Antibody variants against an Asp23 family protein

The surface this antibody Fv covers is a patch of loops and helices, where nonpolar side chains lie among glutamates and arginines. It belongs to an Asp23 family protein from Actinomycetes.

Target sequence: MNSGNADDLRGAHAERIAEAVLGHPCVVRLDGGEHGTVATYLPGRRVTGVRVDPDGVGTAEVCVVLRLLRPVPELVDEIRAGLREVVGDSPVDVTVADVLTPDEPEEPPRTAGDRGELTE

Starting antibody: VH: QVQLVQSGAEVKKPGASVKVSCKGSGYISRILYIHWVRQAPGQRLEWIGEIIAEDGDTKYNQKFKGRVTLTVDISASTAYMELSSLRSEDTAVYYCARRSLGGGRYFGIWGQGTLVTVSS VL: DVVMTQSPLSLPVTPGEPASISCRSSQSFPSSPSSLFLNWYLQKPGQSPQLLIYGLSIRFSGVPDRFSGSGSGTDFTLKISRVEAEDVGVYYCMQVFQRPYTFGQGTKVEIK

Predicted structure:
């Protein structure tokens, strides 16, 4: 197995996970975590808020910001249920990096000089 | 605040092409989805397609049968919609919209619209 | 394609009274709450559409609580508990479960 094929499979898997997580209406965004470390890094790009093993096997990690419309454990259970179609019975660690009140805007205001990109 | 500013109104002849721009005044992240929607006079809103800003991946409404091309220039924070082989039925206001960063697949931010008039 | 059918298409209202707009989809989506991918938009005269409700029942930021969404299966409803003059315009439901994403015909709400 060459590294190019492994990156393609891992990238596709990470993107499918991201799409499934973003299927839940109470997920405000995928998040890189406290230190910006939850991501899948690929040649020339990254999938923020989703970490998969180098070969796409094993425990995946997702990190989210949730809108607090219902109890967090309930929302996390629903996110996990939505992921079963992508990861089957493989375990996924779900980290809730932050919560927003029902009325908070999806994005914080952008300031001059702020890039808004994940910083490492 | 994040805004989407579209290019100005256009008048075209049947058979021509039009390219409408949609510039973000704020941040376009690698996971953002840009959607295009049109509204002919007195008609309902009609979804044209979407592009993922990060990798340029597109999905199109088959109604347009390959006449539409969506692109993004990330460095210019600008999305484009090109519609070719214009017909009088293509006279409409064309909107770009940014899909939610999170779940729910909702369009919280819309451009001001671009009137395209196709007349002989 | 999923066809979204709204009723009524024209809804004259008196300020202070309730209003109700129905939206029906041509199919129900299996294996998940497909109704969680139903959104409502208002297009005020001369303006771009603005989001009111997403995820069936979640009010977008800044939307007054007189607006509420509900429904299940193929039948969905937007309610305005007390219509105000600023609520005039055309209301659209939109399904975002299955591509191509599709809108209802619109319900024009106007003061009578």
């Amino acid at each position: 197995m060459n590294s190019g094929n492994a990156d393609d499979l891992r990238g596709a898997h990470a993107e499918r996970i991201a799409e499934a997580v973003l299927g839940h209406p109470c997920v405000v965004r995928l998040d890189g975590g406290e230190h910006g470390t939850v991501a899948t890094y690929l040649p020339g790009r990254r999938v923020t808020g989703v970490r998969v093993d180098p070969d796409g096997v094993g425990t995946a990690e997702v990190c989210v910001v949730l809108r607090l419309l219902r109890p967090v454990p309930e929302l996390v259970d629903e996110i996990r249920a939505g992921l079963r179609e992508v990861v089957g019975d493989s375990p996924v660690d779900v980290t809730v990096a932050d919560v927003l009140t029902p009325d908070e805007p999806e994005e914080p205001p952008r300031t001059a000089g702020d890039r808004g990109e994940l910083t490492e | 605040q994040v805004q989407l500013v579209q290019s100005g109104a256009e008048v075209k002849k049947p058979g021509a092409s039009v390219k409408v721009s949609c510039k973000g005044s704020g941040y376009i992240s690698r996971i953002l989805y840009i959607h295009w929607v049109r509204q002919a006079p007195g008609q309902r809103l009609e979804w044209i397609g979407e592009i993922i800003a990060e990798d340029g991946d597109t999905k199109y409404n088959q109604k347009f049968k390959g006449r539409v091309t969506l692109t993004v220039d990330i460095s210019a924070s600008t999305a484009y919609m090109e519609l070719s082989s214009l017909r009088s039925e293509d006279t409409a206001v064309y909107y770009c919209a940014r899909r939610s960063l999170g779940g729910g697949r909702y369009f919280g931010i819309w451009g001001q619209g671009t009137l395209v008039t196709v007349s002989s | 394609d999923v066809v979204m059918t709204q009723s009524p298409l024209s809804l004259p209202v008196t300020p202070g009274e309730p209003a109700s707009i129905s939206c029906r989809s041509s199919q129900s989506f299996p294996s998940s709450p497909s109704s969680l991918f139903l959104n409502w938009y208002l297009q005020k005269p001369g303006q771009s559409p603005q989001l009111l409700i997403y995820g069936l029942s979640i009010r977008f930021s800044g939307v007054p609580d007189r607006f509420s969404g509900s429904g299940s299966g193929t039948d969905f409803t937007l309610k305005i508990s007390r219509v105000e003059a600023e609520d005039v315009g055309v209301y659209y439901c939109m399904q975002v479960f299955q591509r191509p994403y599709t809108f209802g015909q619109g319900t024009k709400v106007e003061i009578k």

All structures and binding effects here come from calculation, not experiment. Residues are numbered sequentially along each chain. Each design is made from the current lead, initially the starting antibody, and compared with it.

1. What do heavy-chain S100W and G104Y do? Result: The pair is predicted to be very harmful. In the current lead, these CDR-H3 residues only graze the target, S100 at target E106 and G104 along target L22 to P25. Two large rings may not fit there, but the variant has no reliable pose to confirm this.

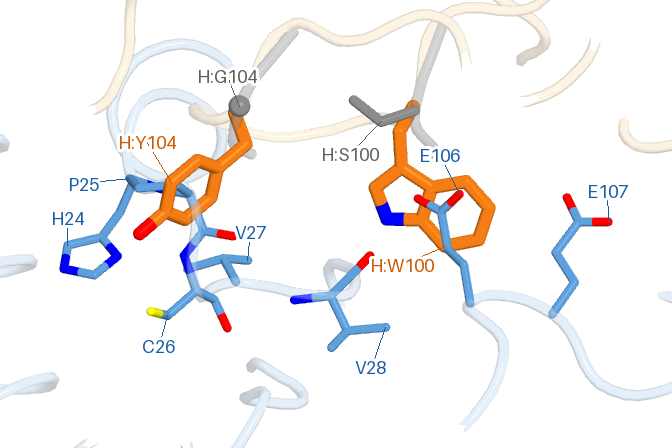
Heavy-chain S100W and G104Y are overlaid on the earlier pose near target P25 and E106, with old side chains gray, new ones orange and target residues blue. Each close-up shows one of several predicted models, with close polar atoms joined by dashes; only those that persist from model to model count as bonds in the text.

2. How do heavy-chain G103S and light-chain F37Y fare? Result: They are predicted to be very harmful. Heavy-chain G103 makes a backbone hydrogen bond with target V27, and light-chain F37 rests on target G23. Even small additions may crowd these close contacts, though the new pose is uncertain.

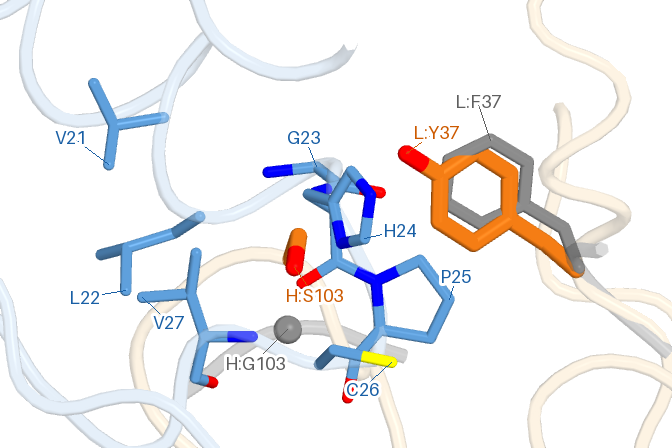
Heavy-chain G103S and light-chain F37Y are overlaid near target G23 and V27.

3. What about heavy-chain E54Q with light-chain S61N? Result: This design is predicted to be harmful. Heavy-chain E54 only brushes target R45 and R46, and light-chain S61 skims target D103 to P105. These faint contacts do not explain the loss, and no dependable pose emerges.

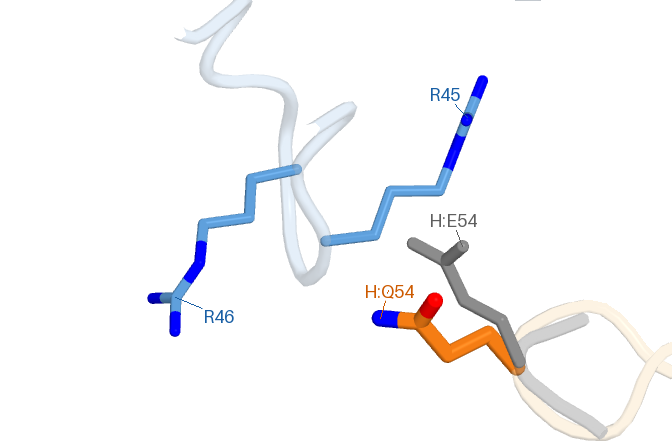
Heavy-chain E54Q is overlaid near target R45 and R46.

4. What follows from heavy-chain Y33R and E54S? Result: The pair is predicted to be very helpful, and this design becomes the current lead. Heavy-chain Y33 had no steady contact, whereas R33 forms a salt bridge with target E19. Heavy-chain S54 just reaches target E15. The pose shifts, and heavy-chain R30 gains a salt bridge to that same glutamate, despite lying near target R45. Adding a positive charge and removing a negative one plausibly suits these acidic helix residues.

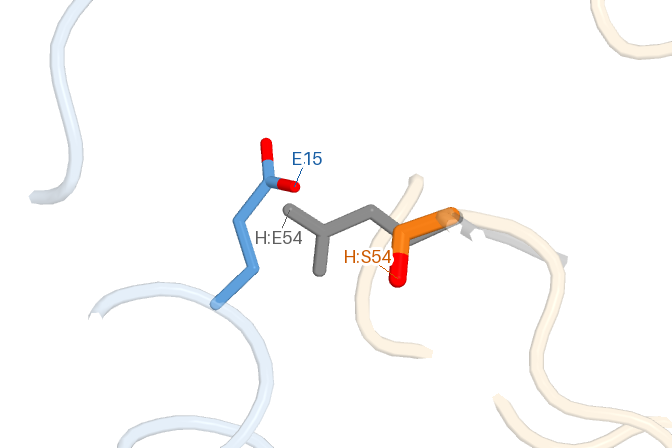
Heavy-chain E54S is shown by target E15, with the old binder overlaid on the new pose.

5. How do heavy-chain L101E and light-chain S32P compare? Result: Predicted to be helpful together, both are carried forward. Heavy-chain L101 lay against target R115 and hydrogen-bonded to it through the backbone; E101 offers it a complementary charge and touches target P109. Light-chain P32 gives up serine's hydrogen bonds to target R70 and E78 and leans on R70 instead. Elsewhere, heavy-chain I52 meets target E19, while heavy-chain D57 loses its salt bridge to target R16.

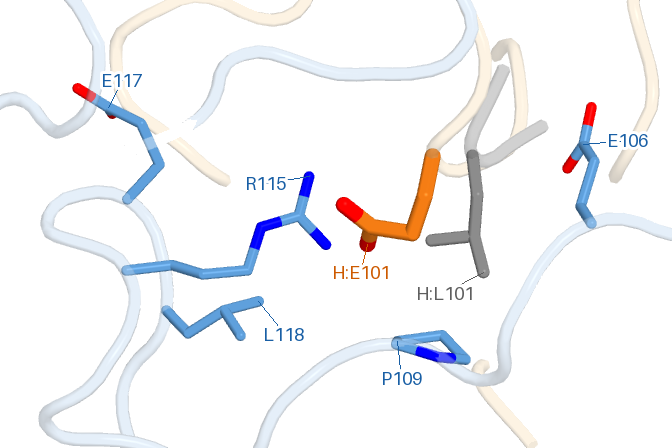
Heavy-chain L101E is shown with target P109 and R115.

6. What happens with heavy-chain D55E and G103Y? Result: The combination is predicted to be very harmful. Heavy-chain D55 pairs with target R16, and glutamate keeps that charge at a longer reach. Tyrosine adds a ring where heavy-chain G103 meets the backbone of target V27. Either could upset the fit; the pose is unresolved.

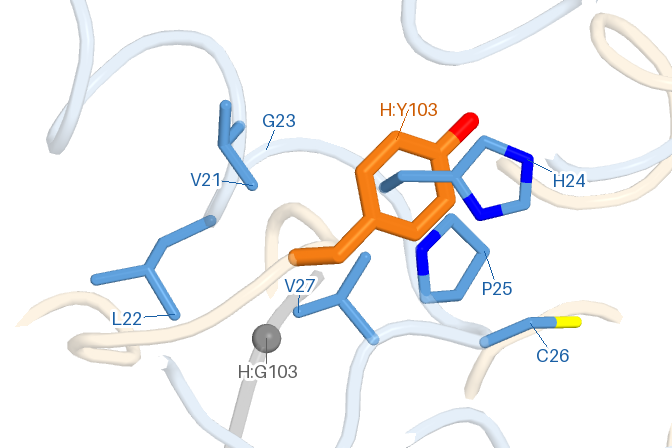
Heavy-chain G103Y is overlaid near target V21 to V27.

7. What do heavy-chain R30S and D55W do alongside light-chain L36E? Result: They are predicted to be very harmful. The heavy-chain mutations remove the charges that paired with target E15 and R16, while the light-chain mutation puts a charge where leucine covered target P25. No reliable pose remains.

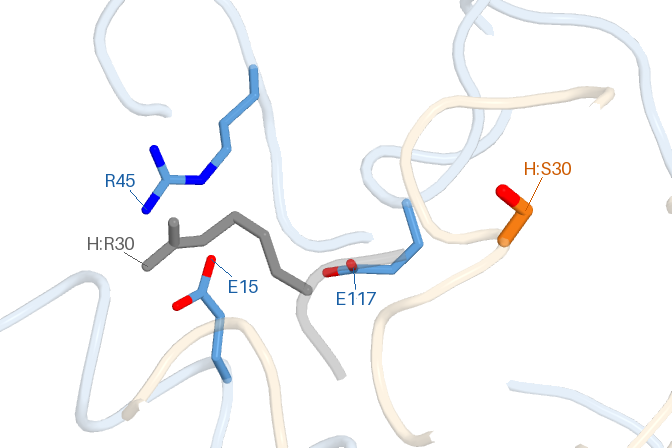
Heavy-chain R30S is overlaid near target E15 and R45.

8. What about heavy-chain I52Y and S54L with light-chain P33Y? Result: The trio is predicted to be helpful and joins the current lead. Heavy-chain Y52 keeps the contact with target E19, and heavy-chain L54 lies against target E15 and R16, where serine hardly reached. Light-chain Y33 retains target E78 and adds target H24. Light-chain I58 gains target R67, while heavy-chain E101 leaves target P109. The larger side chains probably cover more surface, though none can be credited alone.

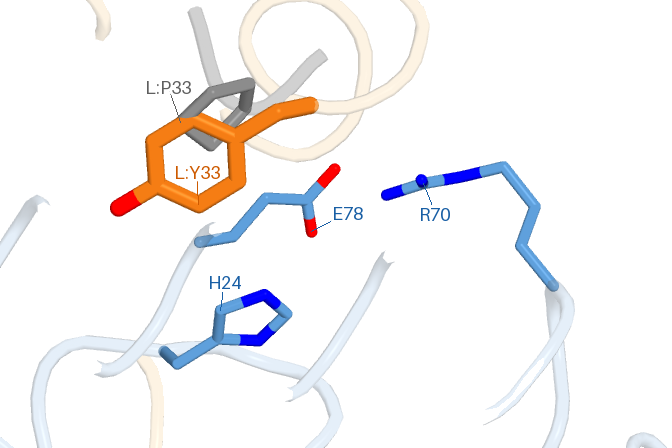
Light-chain P33Y is shown with target H24, R70 and E78.

9. How do heavy-chain G103S and light-chain F37Y fare in this background? Result: Again the pair is predicted to be very harmful. Heavy-chain S103 touches target L22 and V27, but a side-chain hydrogen bond replaces the backbone pairing with V27. Light-chain Y37 loses phenylalanine's packing on target P25. Heavy-chain R30, L54 and R99 also lose packing, suggesting that the disturbance spreads.

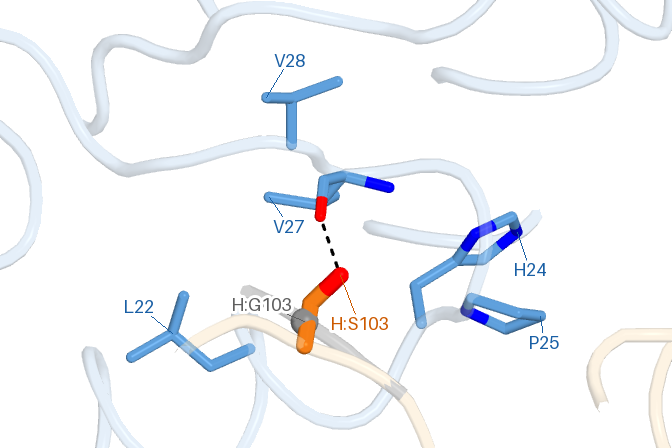
Heavy-chain G103S is shown with target L22 and V27.

10. What comes of heavy-chain E101W and light-chain P32W? Result: The tryptophans are predicted to be harmful together. Heavy-chain E101 now only skims target L22 and V28, whereas W101 lies on target P108 and P109. Light-chain W32 keeps target R70 and adds target L69, L75 and E78. However, heavy-chain L54 loses its contact with target R16, so extra packing at the edges may cost some fit on the helix.

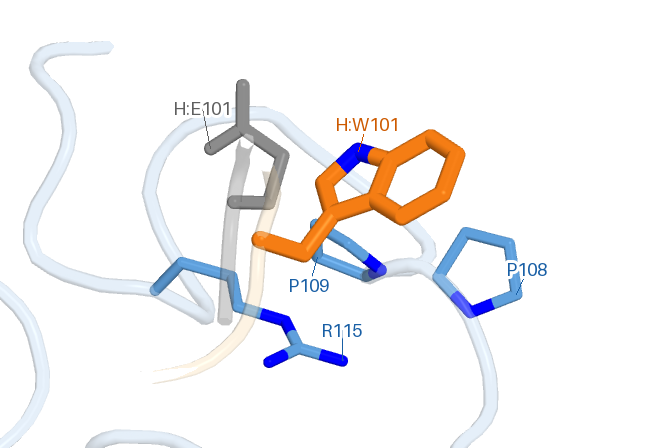
Heavy-chain E101W is shown with target P108, P109 and R115.

11. What do heavy-chain Y52K and L54Y do with light-chain G55Y? Result: This set is predicted to be very harmful. It replaces side chains resting on target E19, E15 and R16, and adds a ring where light-chain G55 grazes target P25. Lysine might complement the glutamates, but crowding elsewhere could outweigh that. Without a trustworthy pose, the cause stays open.

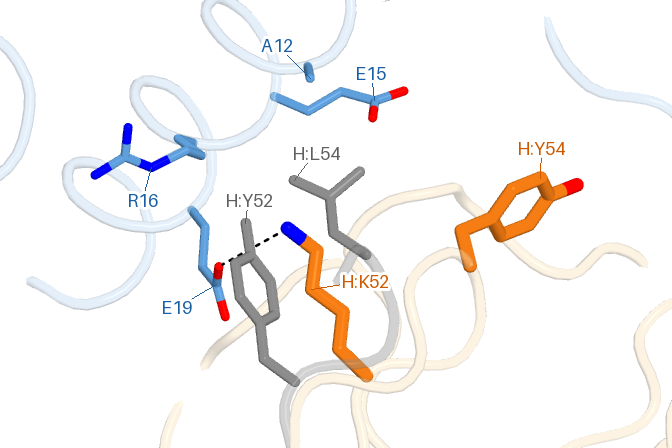
Heavy-chain Y52K and L54Y are shown with target E15, R16 and E19.

12. How about heavy-chain Y52L and G103R? Result: Their joint effect is predicted to be very harmful. Heavy-chain L52 contacts target R16 instead of E19. Heavy-chain R103 gains a hydrogen bond to target V28 and a salt bridge to target E106, but loses the backbone pairing with target V27. Heavy-chain R33 also ends up near the like-charged target R16. The new bonds apparently cannot compensate.

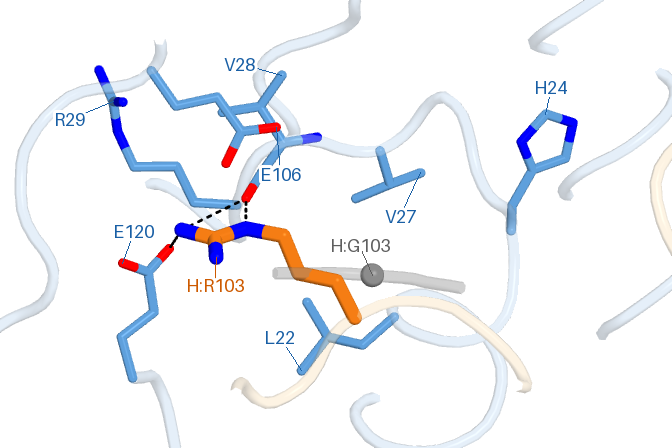
Heavy-chain G103R is shown with target V27, V28 and E106.

13. What happens with heavy-chain Y52H, G103R and G104I? Result: They are predicted to be very harmful. Histidine shrinks the ring lying on target E19, and both glycines that bond to the target backbone are replaced, G103 at target V27 and G104 at target L22. Side chains may prevent so close an approach, although the pose is uncertain.

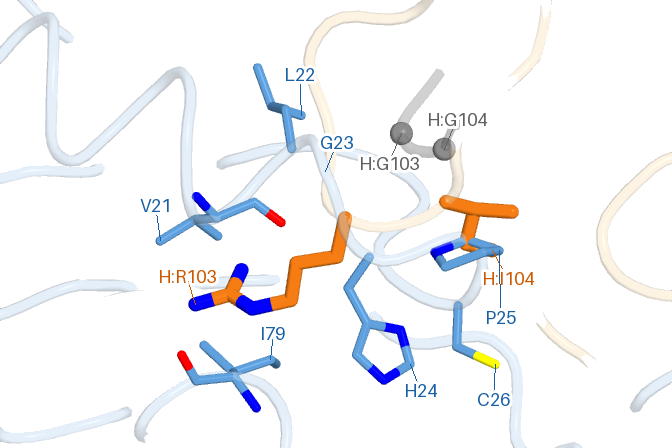
Heavy-chain G103R and G104I are overlaid near target V21 to C26.

14. What do heavy-chain G103W and G104Y do? Result: This pair is predicted to be very harmful. Only the glycines bonded to target V27 and L22 change, and no credible pose emerges. This suggests that at least one position needs glycine's small size or backbone freedom.

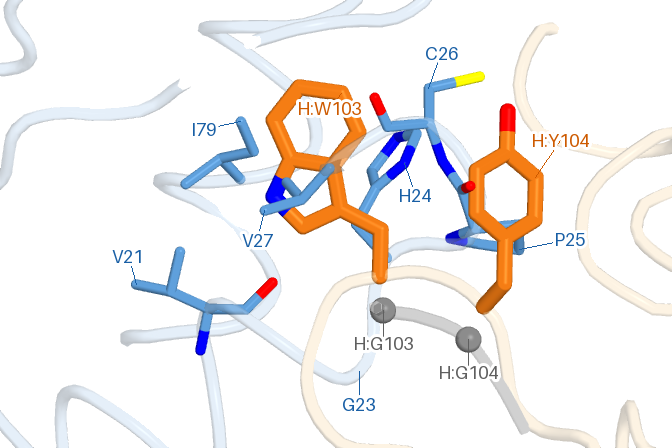
Heavy-chain G103W and G104Y are overlaid near target G23 to V27.

15. How do heavy-chain R99K and light-chain Y33L compare? Result: The design is predicted to be harmful. Heavy-chain K99 trades arginine's packing on target L22 for a hydrogen bond to its backbone. Light-chain L33 still touches target H24 and E78, and heavy-chain G104 gains a backbone bond to target H24. The contacts alone do not account for the decline.

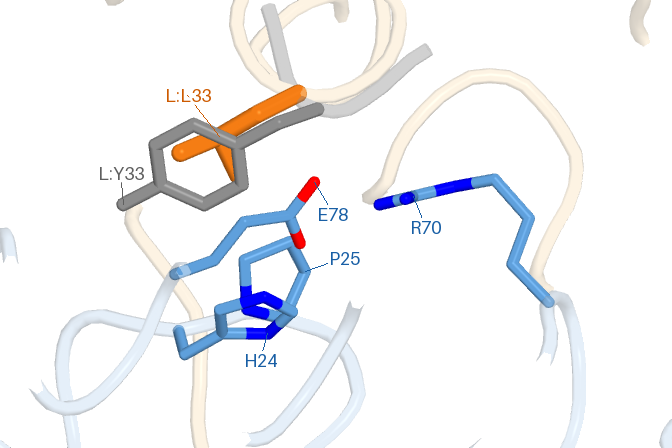
Light-chain Y33L is shown with target H24 and E78.

16. What follows from heavy-chain R33K and G104Y with light-chain G55V? Result: These mutations are predicted to be very harmful. Lysine keeps the charge that paired with target E19, but lacks arginine's broad hydrogen-bonding group. The other two add bulk near target L22 and P25. Crowding is plausible, but there is no firm pose to inspect.

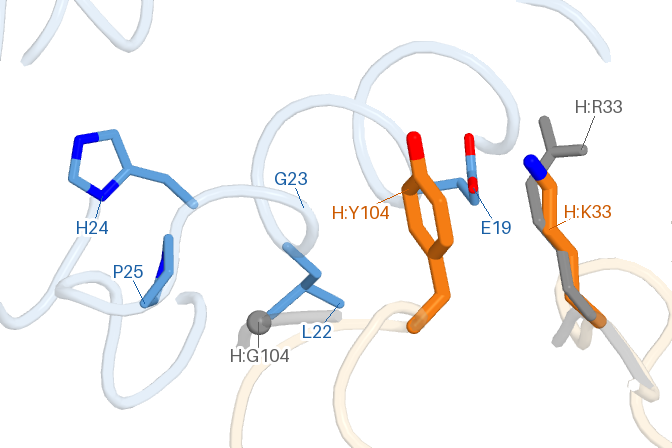
Heavy-chain G104Y and R33K are overlaid near target E19, L22 and P25.

Design 8 is the best overall and is predicted to bind far better than the start. It carries heavy-chain Y33R, I52Y, E54L and L101E, with light-chain S32P and P33Y.

Final antibody: VH: QVQLVQSGAEVKKPGASVKVSCKGSGYISRILRIHWVRQAPGQRLEWIGEIYALDGDTKYNQKFKGRVTLTVDISASTAYMELSSLRSEDTAVYYCARRSEGGGRYFGIWGQGTLVTVSS VL: DVVMTQSPLSLPVTPGEPASISCRSSQSFPSPYSSLFLNWYLQKPGQSPQLLIYGLSIRFSGVPDRFSGSGSGTDFTLKISRVEAEDVGVYYCMQVFQRPYTFGQGTKVEIK

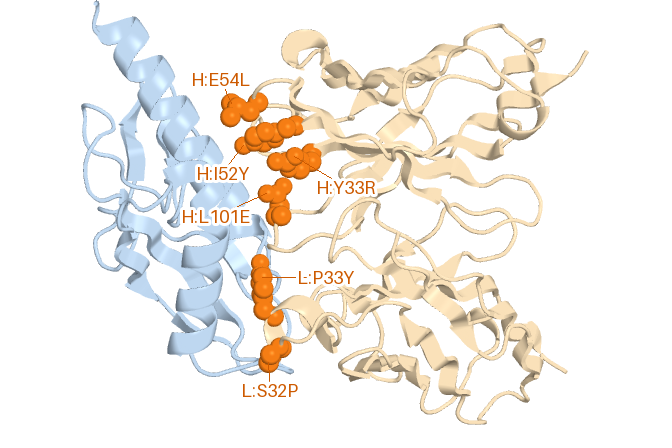
The final complex shows the target in pale blue and the binder in pale orange, with side chains changed from the start as orange spheres.

Along the target helix, the predictions favor matched charges: heavy-chain R30, R33 and D55 opposite target E15, E19 and R16 respectively, with heavy-chain Y52 and L54 packing alongside. In the center, they favor glycines at heavy-chain 103 and 104, bonded to the backbones of target V27 and L22, with heavy-chain R99 lying on that leucine. Target P25 is covered by the nonpolar and aromatic light-chain L36, F37, Y54 and I58, while the rings of light-chain P32 and Y33 meet target R70, H24 and E78.

Because every design changes several residues, single-position preferences remain inferences. The predictions argue against replacing the two central glycines, stripping charges that pair with the helix, or adding charge or bulk around target P25. They favor extra contacts only where the existing fit survives.